# Editing a minibinder against a bacterial glyoxalase-family enzyme

## The starting design

The starting design is a helical minibinder of 92 residues, set against a bacterial enzyme of the catechol 2,3-dioxygenase-like lactoylglutathione lyase family.

Target sequence: MIAALDGLGAITLFTEDLARTAAFYRDVFGLPLLFEDDASAAFRFGGTVINVLRADAAHELIEPAPVGGTDAGRRMQLTVWVADTDAVCAQLAEHGVALLNGPVDRPWEQRTATFTDPGGHVWEVAQTLSPAS

Starting sequence: MSREEIRETVLDLVRKIVEAKRRGSRRFSFYMLYAIVFMAQHQVDDEILEEAKETVDELLSDFDDEEEKERLKQQFDNAVEYARDVRDARQQ

Binder helices 2 and 4 lie across the target's strands. Helix 2 covers target Phe35 and reaches a short target helix bearing Glu60 and Leu61, while helix 4 runs past target Leu34 and Arg44. All structures here are computed, and every effect on binding is a prediction drawn from them.

Each design edits the template, the best binder so far. Edited residues belong to the binder, and the partners they contact belong to the target.

## p.Arg26Thr, p.Gln75Ile and p.Val86Ile

Loop residue Arg26 grazes target Asp37, Asp56 and Ala57. On helix 4, Gln75 meets Phe35 and hydrogen-bonds to the Glu36 backbone, and Val86 brushes Gly47. With these edits installed, the binder is predicted to prove far inferior. Thr26 and Ile86 gain closer contact, but Ile75 cannot make the hydrogen bond, and binder Asn78 loses target Leu34. Poorer anchoring of helix 4 may be responsible.

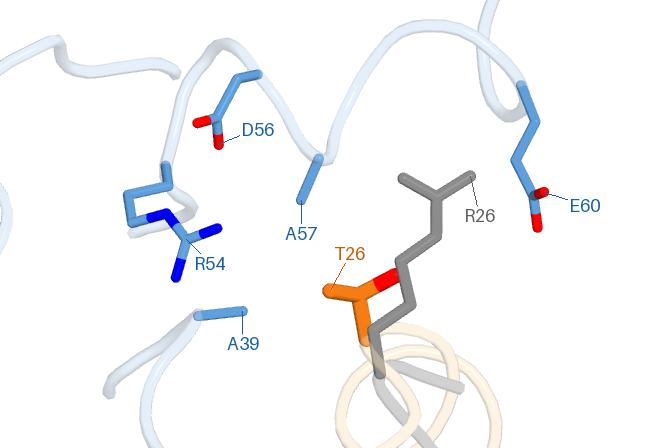
The p.Arg26Thr edit near target Ala39, Asp56 and Ala57, with the old side chain gray, the new one orange and target residues blue. In every panel, a dashed line is a polar contact in that particular model; a bond that most other predictions lack is treated as absent in the text.

## p.Phe30His, p.Leu33Lys and p.Tyr82Leu

On helix 2, Phe30 rests against target Leu53, Glu60 and Leu61, and Leu33 against Ala10, Phe35, Val49 and Asn51. On helix 4, Tyr82 spans Leu34, Arg44 and Gly47 to Val49. In the modelled complex, this variant binds far less favorably than the template. The binder shifts: His30 has no stable partner, Lys33 keeps only Phe35, and Leu82 loses Thr48, Val49 and tyrosine's backbone hydrogen bonds. Both helices seem to lose their footing.

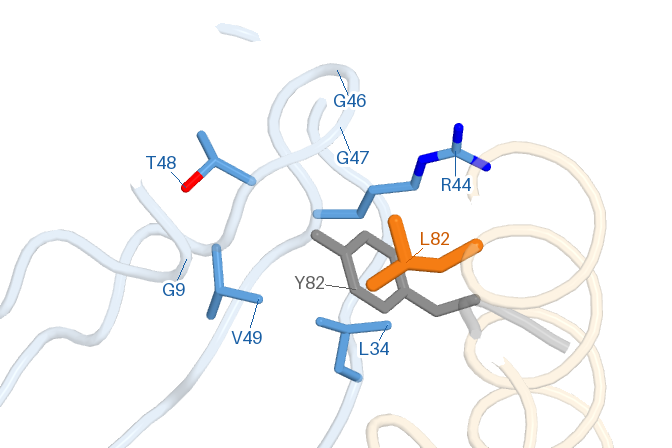
The p.Tyr82Leu edit beside target Leu34, Arg44 and Val49.

## p.Arg26Val, p.Phe30Trp and p.Ile36Val

Arg26 sits at the rim, Phe30 against target Leu53, Glu60 and Leu61, and helix 2 residue Ile36 against Leu34 and Phe35. These changes leave predicted affinity about the same, and the template stays. Val26 skims Asp37, Trp30 gives up Leu53, and Val36 gives up Leu34, suggesting that those lost contacts are dispensable here.

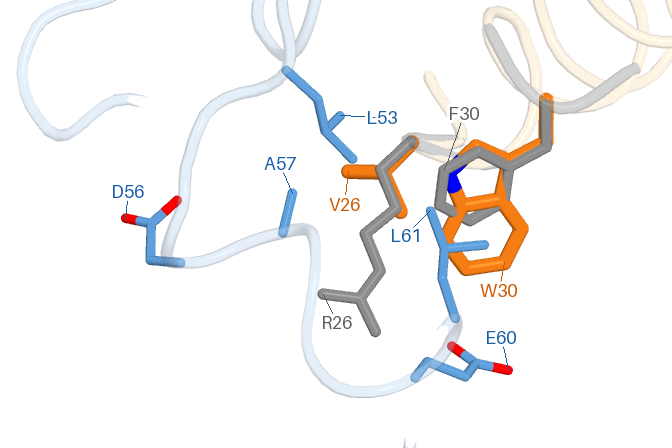
The p.Phe30Trp and p.Arg26Val edits near target Ala57, Glu60 and Leu61.

## p.Phe30Ile, p.Ile36Leu and p.Glu81Leu

Besides Phe30 by the target's helix and Ile36 over target Leu34 and Phe35, this design alters Glu81, which grazes Arg44 from helix 4. The variant is expected to bind less strongly. Leu36 keeps both partners, but Ile30 reaches only Leu61 and Leu81 has no steady partner. Losing the broad ring, or the acid near arginine, could explain the decline.

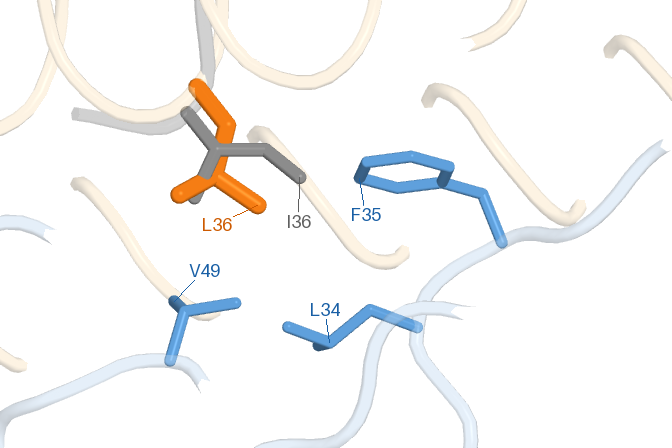
The p.Ile36Leu edit beside target Leu34, Phe35 and Val49.

## p.Arg27Tyr, p.Phe28Ile and p.Leu33Glu

Along helix 2, Arg27 forms a salt bridge with target Glu60, Phe28 leans on Asp37, and Leu33 covers Phe35 and Val49. With these edits, the binder is predicted to be much poorer, and it cannot be placed reliably. Removing a salt bridge while bringing a charge onto nonpolar surface is a plausible cause.

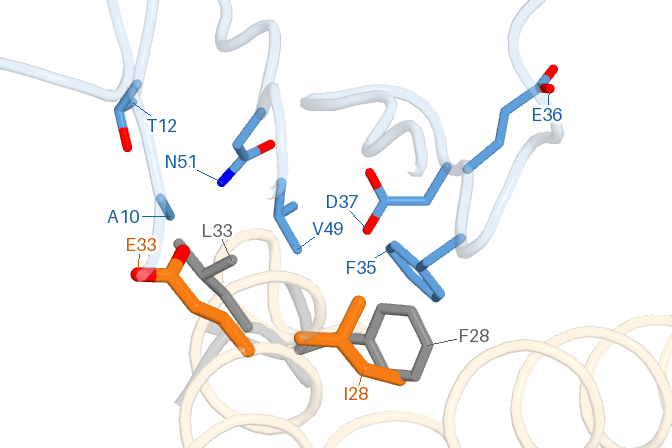
The p.Leu33Glu and p.Phe28Ile edits near target Phe35, Asp37 and Val49.

## p.Phe30His, p.Gln75Tyr and p.Ala79Gly

Phe30 touches target Leu53, Glu60 and Leu61, Gln75 engages Phe35 and the Glu36 backbone, and Ala79 on helix 4 has no regular partner. In the modelled complex, this variant binds more favorably, and it becomes the template.

His30 retains both leucines and hydrogen-bonds to Glu60, as suits a polar ring at a partly acidic site. Tyr75 keeps the backbone bond and lies against both Phe35 and Glu36, while Gly79 just reaches Leu34. Any of these may contribute. The earlier setback with His30 may therefore reflect its companion edits.

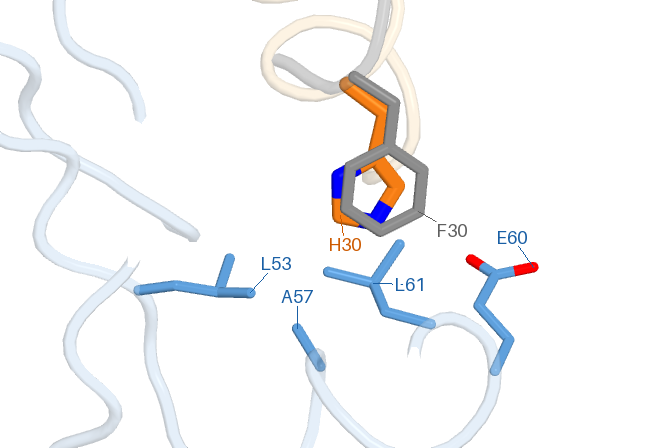
The p.Phe30His edit among target Leu53, Glu60 and Leu61.

## p.Arg26Trp, p.Leu33Lys and p.Ile36Trp

Arg26 now skims target Ala39, Leu33 contacts Phe35, Val49 and Asn51, and Ile36 touches Phe35. The changes sharply decrease predicted affinity and leave no dependable binding position. A charge and a bulky ring on neighboring helical turns may prevent helix 2 from settling over Phe35.

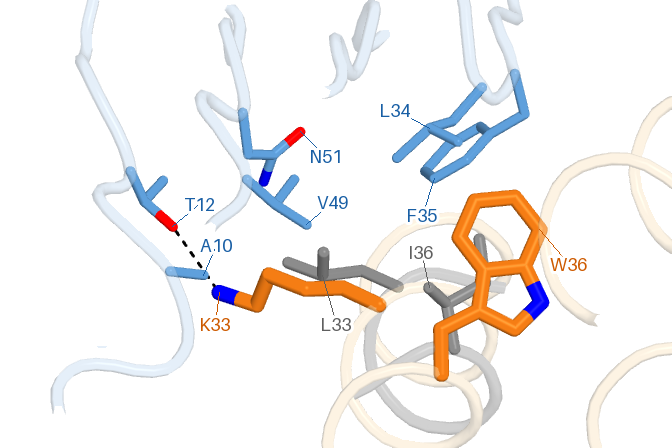
The p.Leu33Lys and p.Ile36Trp edits near target Leu34, Phe35 and Val49.

## p.Arg26Tyr, p.His30Asn and p.Leu33Lys

Arg26 borders target Ala39, His30 engages Leu53, Glu60 and Leu61, and Leu33 meets Phe35, Val49 and Asn51. This variant is expected to bind more weakly. Tyr26 and Asn30 make only glancing contact. Lys33 hydrogen-bonds to Thr12 but leaves Phe35 and Val49, and the new bond apparently cannot repay the lost nonpolar contact.

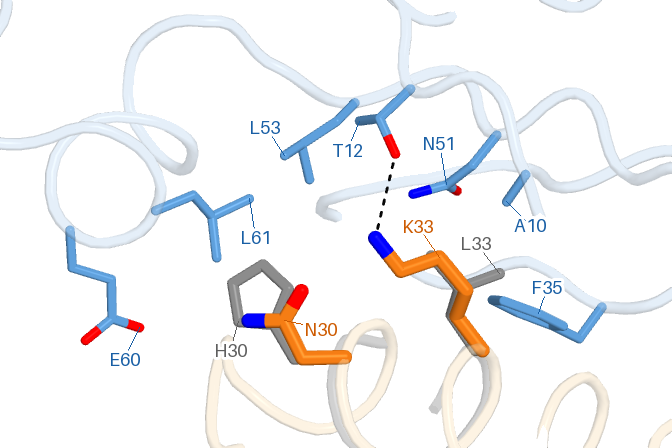
The p.Leu33Lys and p.His30Asn edits near target Thr12, Asn51 and Glu60.

## p.Leu33Ala, p.Ile36His and p.Tyr82Phe

Leu33 and Ile36 share target Phe35, while Tyr82 lies along Arg44 and Gly47 to Val49, hydrogen-bonding to the Gly47 and Thr48 backbone. With these edits, the binder is predicted to prove far inferior. Ala33 falls short of Val49 and Asn51, His36 sets a polar ring against Leu34 and Phe35, and Phe82 keeps its neighbors without the hydrogen bonds. Each is a possible cost.

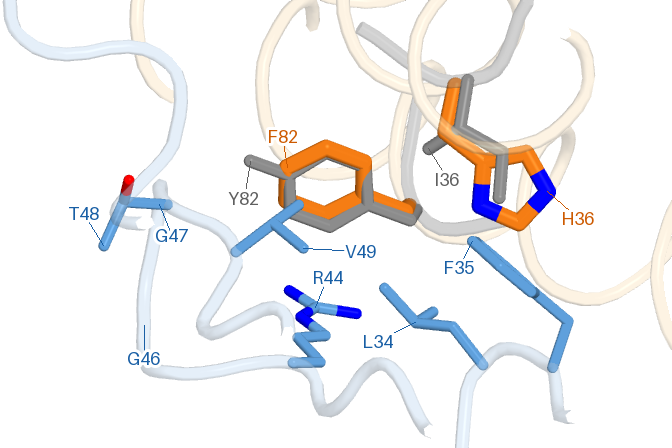
The p.Tyr82Phe and p.Ile36His edits near target Phe35, Arg44 and Thr48.

## p.Ser29Gly, p.Arg71Lys and p.Tyr82Phe

Ser29 on helix 2 hydrogen-bonds to target Ser40, Arg71 on helix 4 has no lasting contact, and Tyr82 bonds to the Gly47 and Thr48 backbone. In the modelled complex, this variant binds more favorably, and all its edits enter the template.

The Gly29 backbone hydrogen-bonds to Asp37, perhaps because losing the side chain allows a closer approach. Lys71 remains unengaged, Phe82 preserves the ring's contacts, and binder Val86 settles against target Gly47. The hydroxyl thus appears dispensable, which points to positions 33 and 36 in the preceding design.

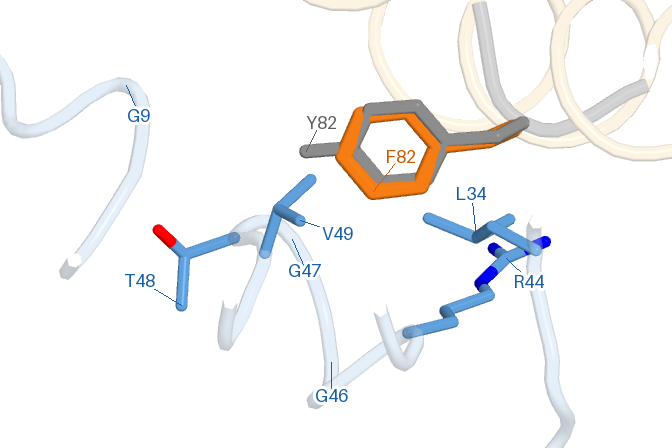
The p.Tyr82Phe edit beside target Arg44, Gly47, Thr48 and Val49.

## p.Arg27Leu, p.Val37Lys and p.Phe82Met

Arg27 pairs with target Glu60, Val37 on helix 2 rests on Gly9, and Phe82 covers Arg44 and Gly47 to Val49. These changes greatly reduce predicted affinity. Leu27 and Lys37 both disengage, although binder Arg26 takes over the salt bridge. Met82 keeps the ring's partners and adds Leu34, so the loss may lie in helix 2 or in methionine's flexibility.

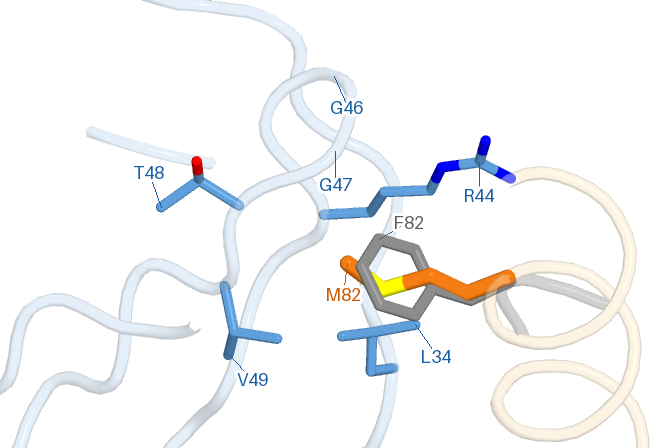
The p.Phe82Met edit among target Leu34, Arg44 and Val49.

## p.Gly29Phe, p.Asn78Gln and p.Asp85Gln

Gly29 bonds to target Asp37. On helix 4, Asn78 hydrogen-bonds to the backbone of target Leu33 and Leu34, and Asp85 forms a salt bridge with Arg44. The variant is expected to bind far less strongly. Phe29 gains Phe35, Ala39, Ser40 and Leu53 but may crowd binder His30, which loses Leu53. Gln78 keeps the backbone bonds with less contact against Leu34, and Gln85 replaces the charge pair with a presumably weaker neutral hydrogen bond.

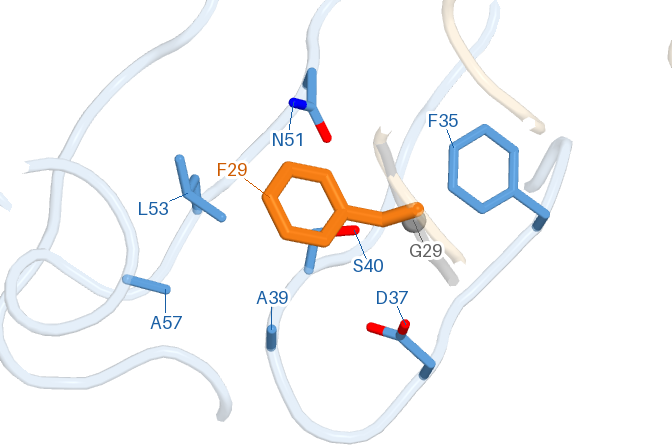
The p.Gly29Phe edit near target Phe35, Ser40 and Leu53.

## p.Met32Ile, p.Tyr75Leu and p.Asp85Asn

Met32 on helix 2 and Tyr75 both touch target Phe35, while Asp85 pairs with Arg44. With these edits, the binder is predicted to be far poorer, and its placement is uncertain. Shorter side chains around Phe35 and the missing charge could both matter.

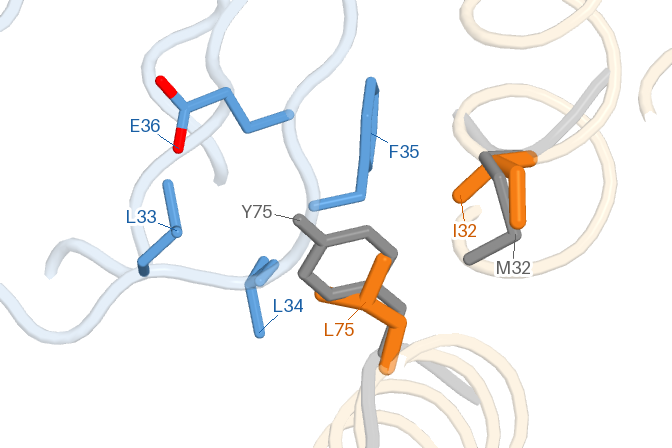
The p.Tyr75Leu and p.Met32Ile edits around target Phe35 and Glu36.

## p.Lys21Arg, p.Leu33Gln and p.Val86Leu

Lys21 on helix 1 grazes target Asp37, Leu33 contacts Phe35, Val49 and Asn51, and Val86 meets Gly47. In the modelled complex, this variant binds less favorably. Arg21 gains a hydrogen bond to the Glu36 backbone and Leu86 keeps Gly47, but Gln33 loses Val49. An amide probably suits this largely nonpolar patch less well than leucine.

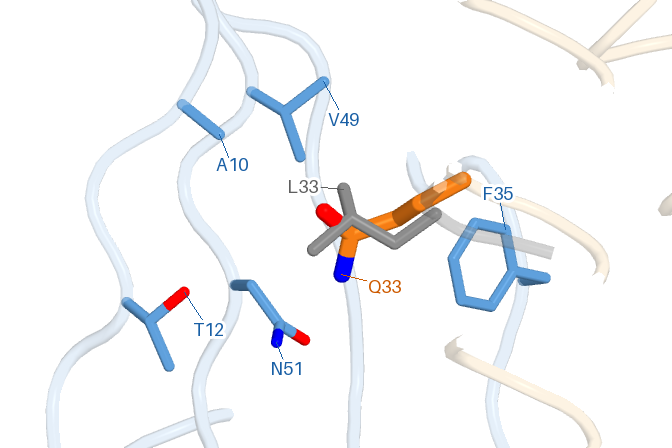
The p.Leu33Gln edit beside target Phe35, Val49 and Asn51.

## p.Phe28Gly, p.Leu33Ala and p.Phe82His

Phe28 leans on target Asp37, Leu33 bridges Phe35, Val49 and Asn51, and Phe82 lies between Arg44 and Val49. These changes markedly lower predicted affinity. Gly28 hardly reaches Asp37 and Ala33 retains only Phe35, whereas His82 keeps its neighbors and hydrogen-bonds to Arg44. The side-chain bulk stripped from helix 2 is a likely cause.

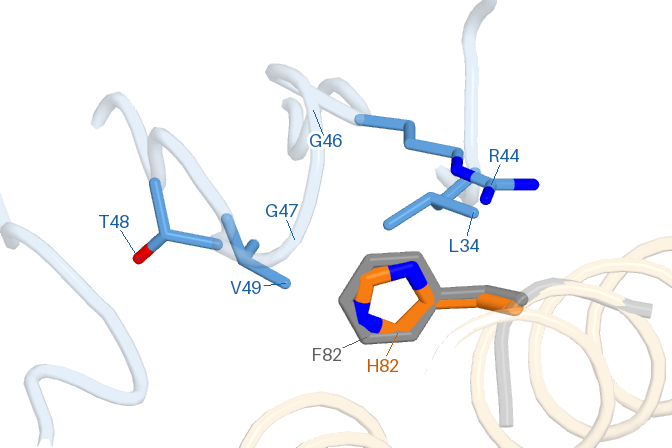
The p.Phe82His edit near target Arg44, Thr48 and Val49.

## p.Phe28Met, p.Tyr75Asn and p.Asp85Pro

Phe28 contacts target Asp37, Tyr75 contacts Phe35, and Asp85 pairs with Arg44. The variant is expected to bind much more weakly, with no trustworthy arrangement on the target. The aromatic contacts and the charge are removed together, and proline may also distort helix 4.

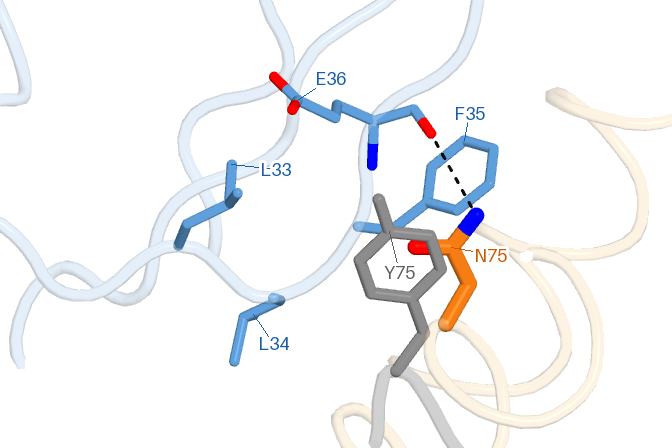
The p.Tyr75Asn edit near target Leu34, Phe35 and Glu36.

## p.Arg26Tyr, p.Leu33Met and p.Phe82Ile

Arg26 skirts target Ala39, Asp56 and Ala57, Leu33 sits on Phe35, Val49 and Asn51, and Phe82 spans Arg44 and Gly47 to Val49. With these edits, the binder is predicted to prove far inferior. Tyr26 rests on Ala57 and Met33 keeps leucine's partners. Ile82, however, touches only Leu34 and Arg44, and binder Val37, Asp85 and Val86 also lose contact, suggesting that the branched side chain cannot replace the flat ring.

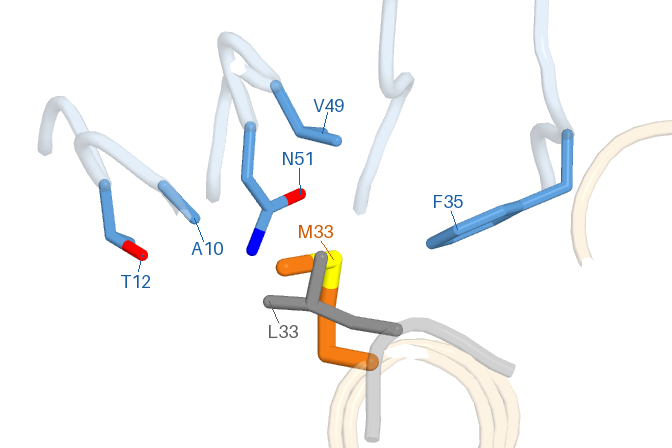
The p.Leu33Met edit beside target Phe35, Val49 and Asn51.

## The final design and what the target favors

The best design carries p.Ser29Gly, p.Phe30His, p.Arg71Lys, p.Gln75Tyr, p.Ala79Gly and p.Tyr82Phe. It is predicted to bind far better than the start, with a confidently modelled interface.

Final sequence: MSREEIRETVLDLVRKIVEAKRRGSRRFGHYMLYAIVFMAQHQVDDEILEEAKETVDELLSDFDDEEEKEKLKQYFDNGVEFARDVRDARQQ

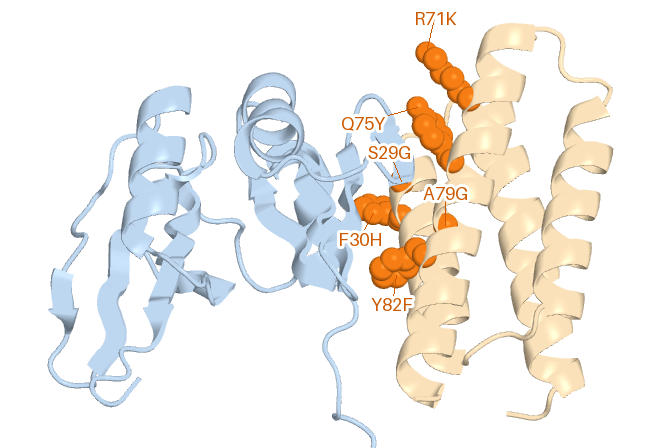
The final complex, with the target pale blue, the binder pale orange and side chains that differ from the start as orange spheres.

Because edits arrive in groups, preferences at single positions remain inferences. The predictions favor nonpolar cover for target Phe35 from binder Met32, Leu33, Ile36 and the ring of Tyr75, with Leu33 extending to target Val49 and Asn51. They favor phenylalanine at binder position 82 along target Arg44 and Gly47 to Val49, glycine at 29 beside target Asp37, and histidine at 30 against target Leu53 and Leu61.

Around this core, the favored design pairs binder Arg27 with target Glu60 and binder Asp85 with target Arg44, while binder Asn78 bonds to the backbone of target Leu33 and Leu34. The predictions argue against charged, polar or tiny side chains at binder position 33, aliphatic replacements at 75 or 82, bulk at 29, and loss of either charged residue.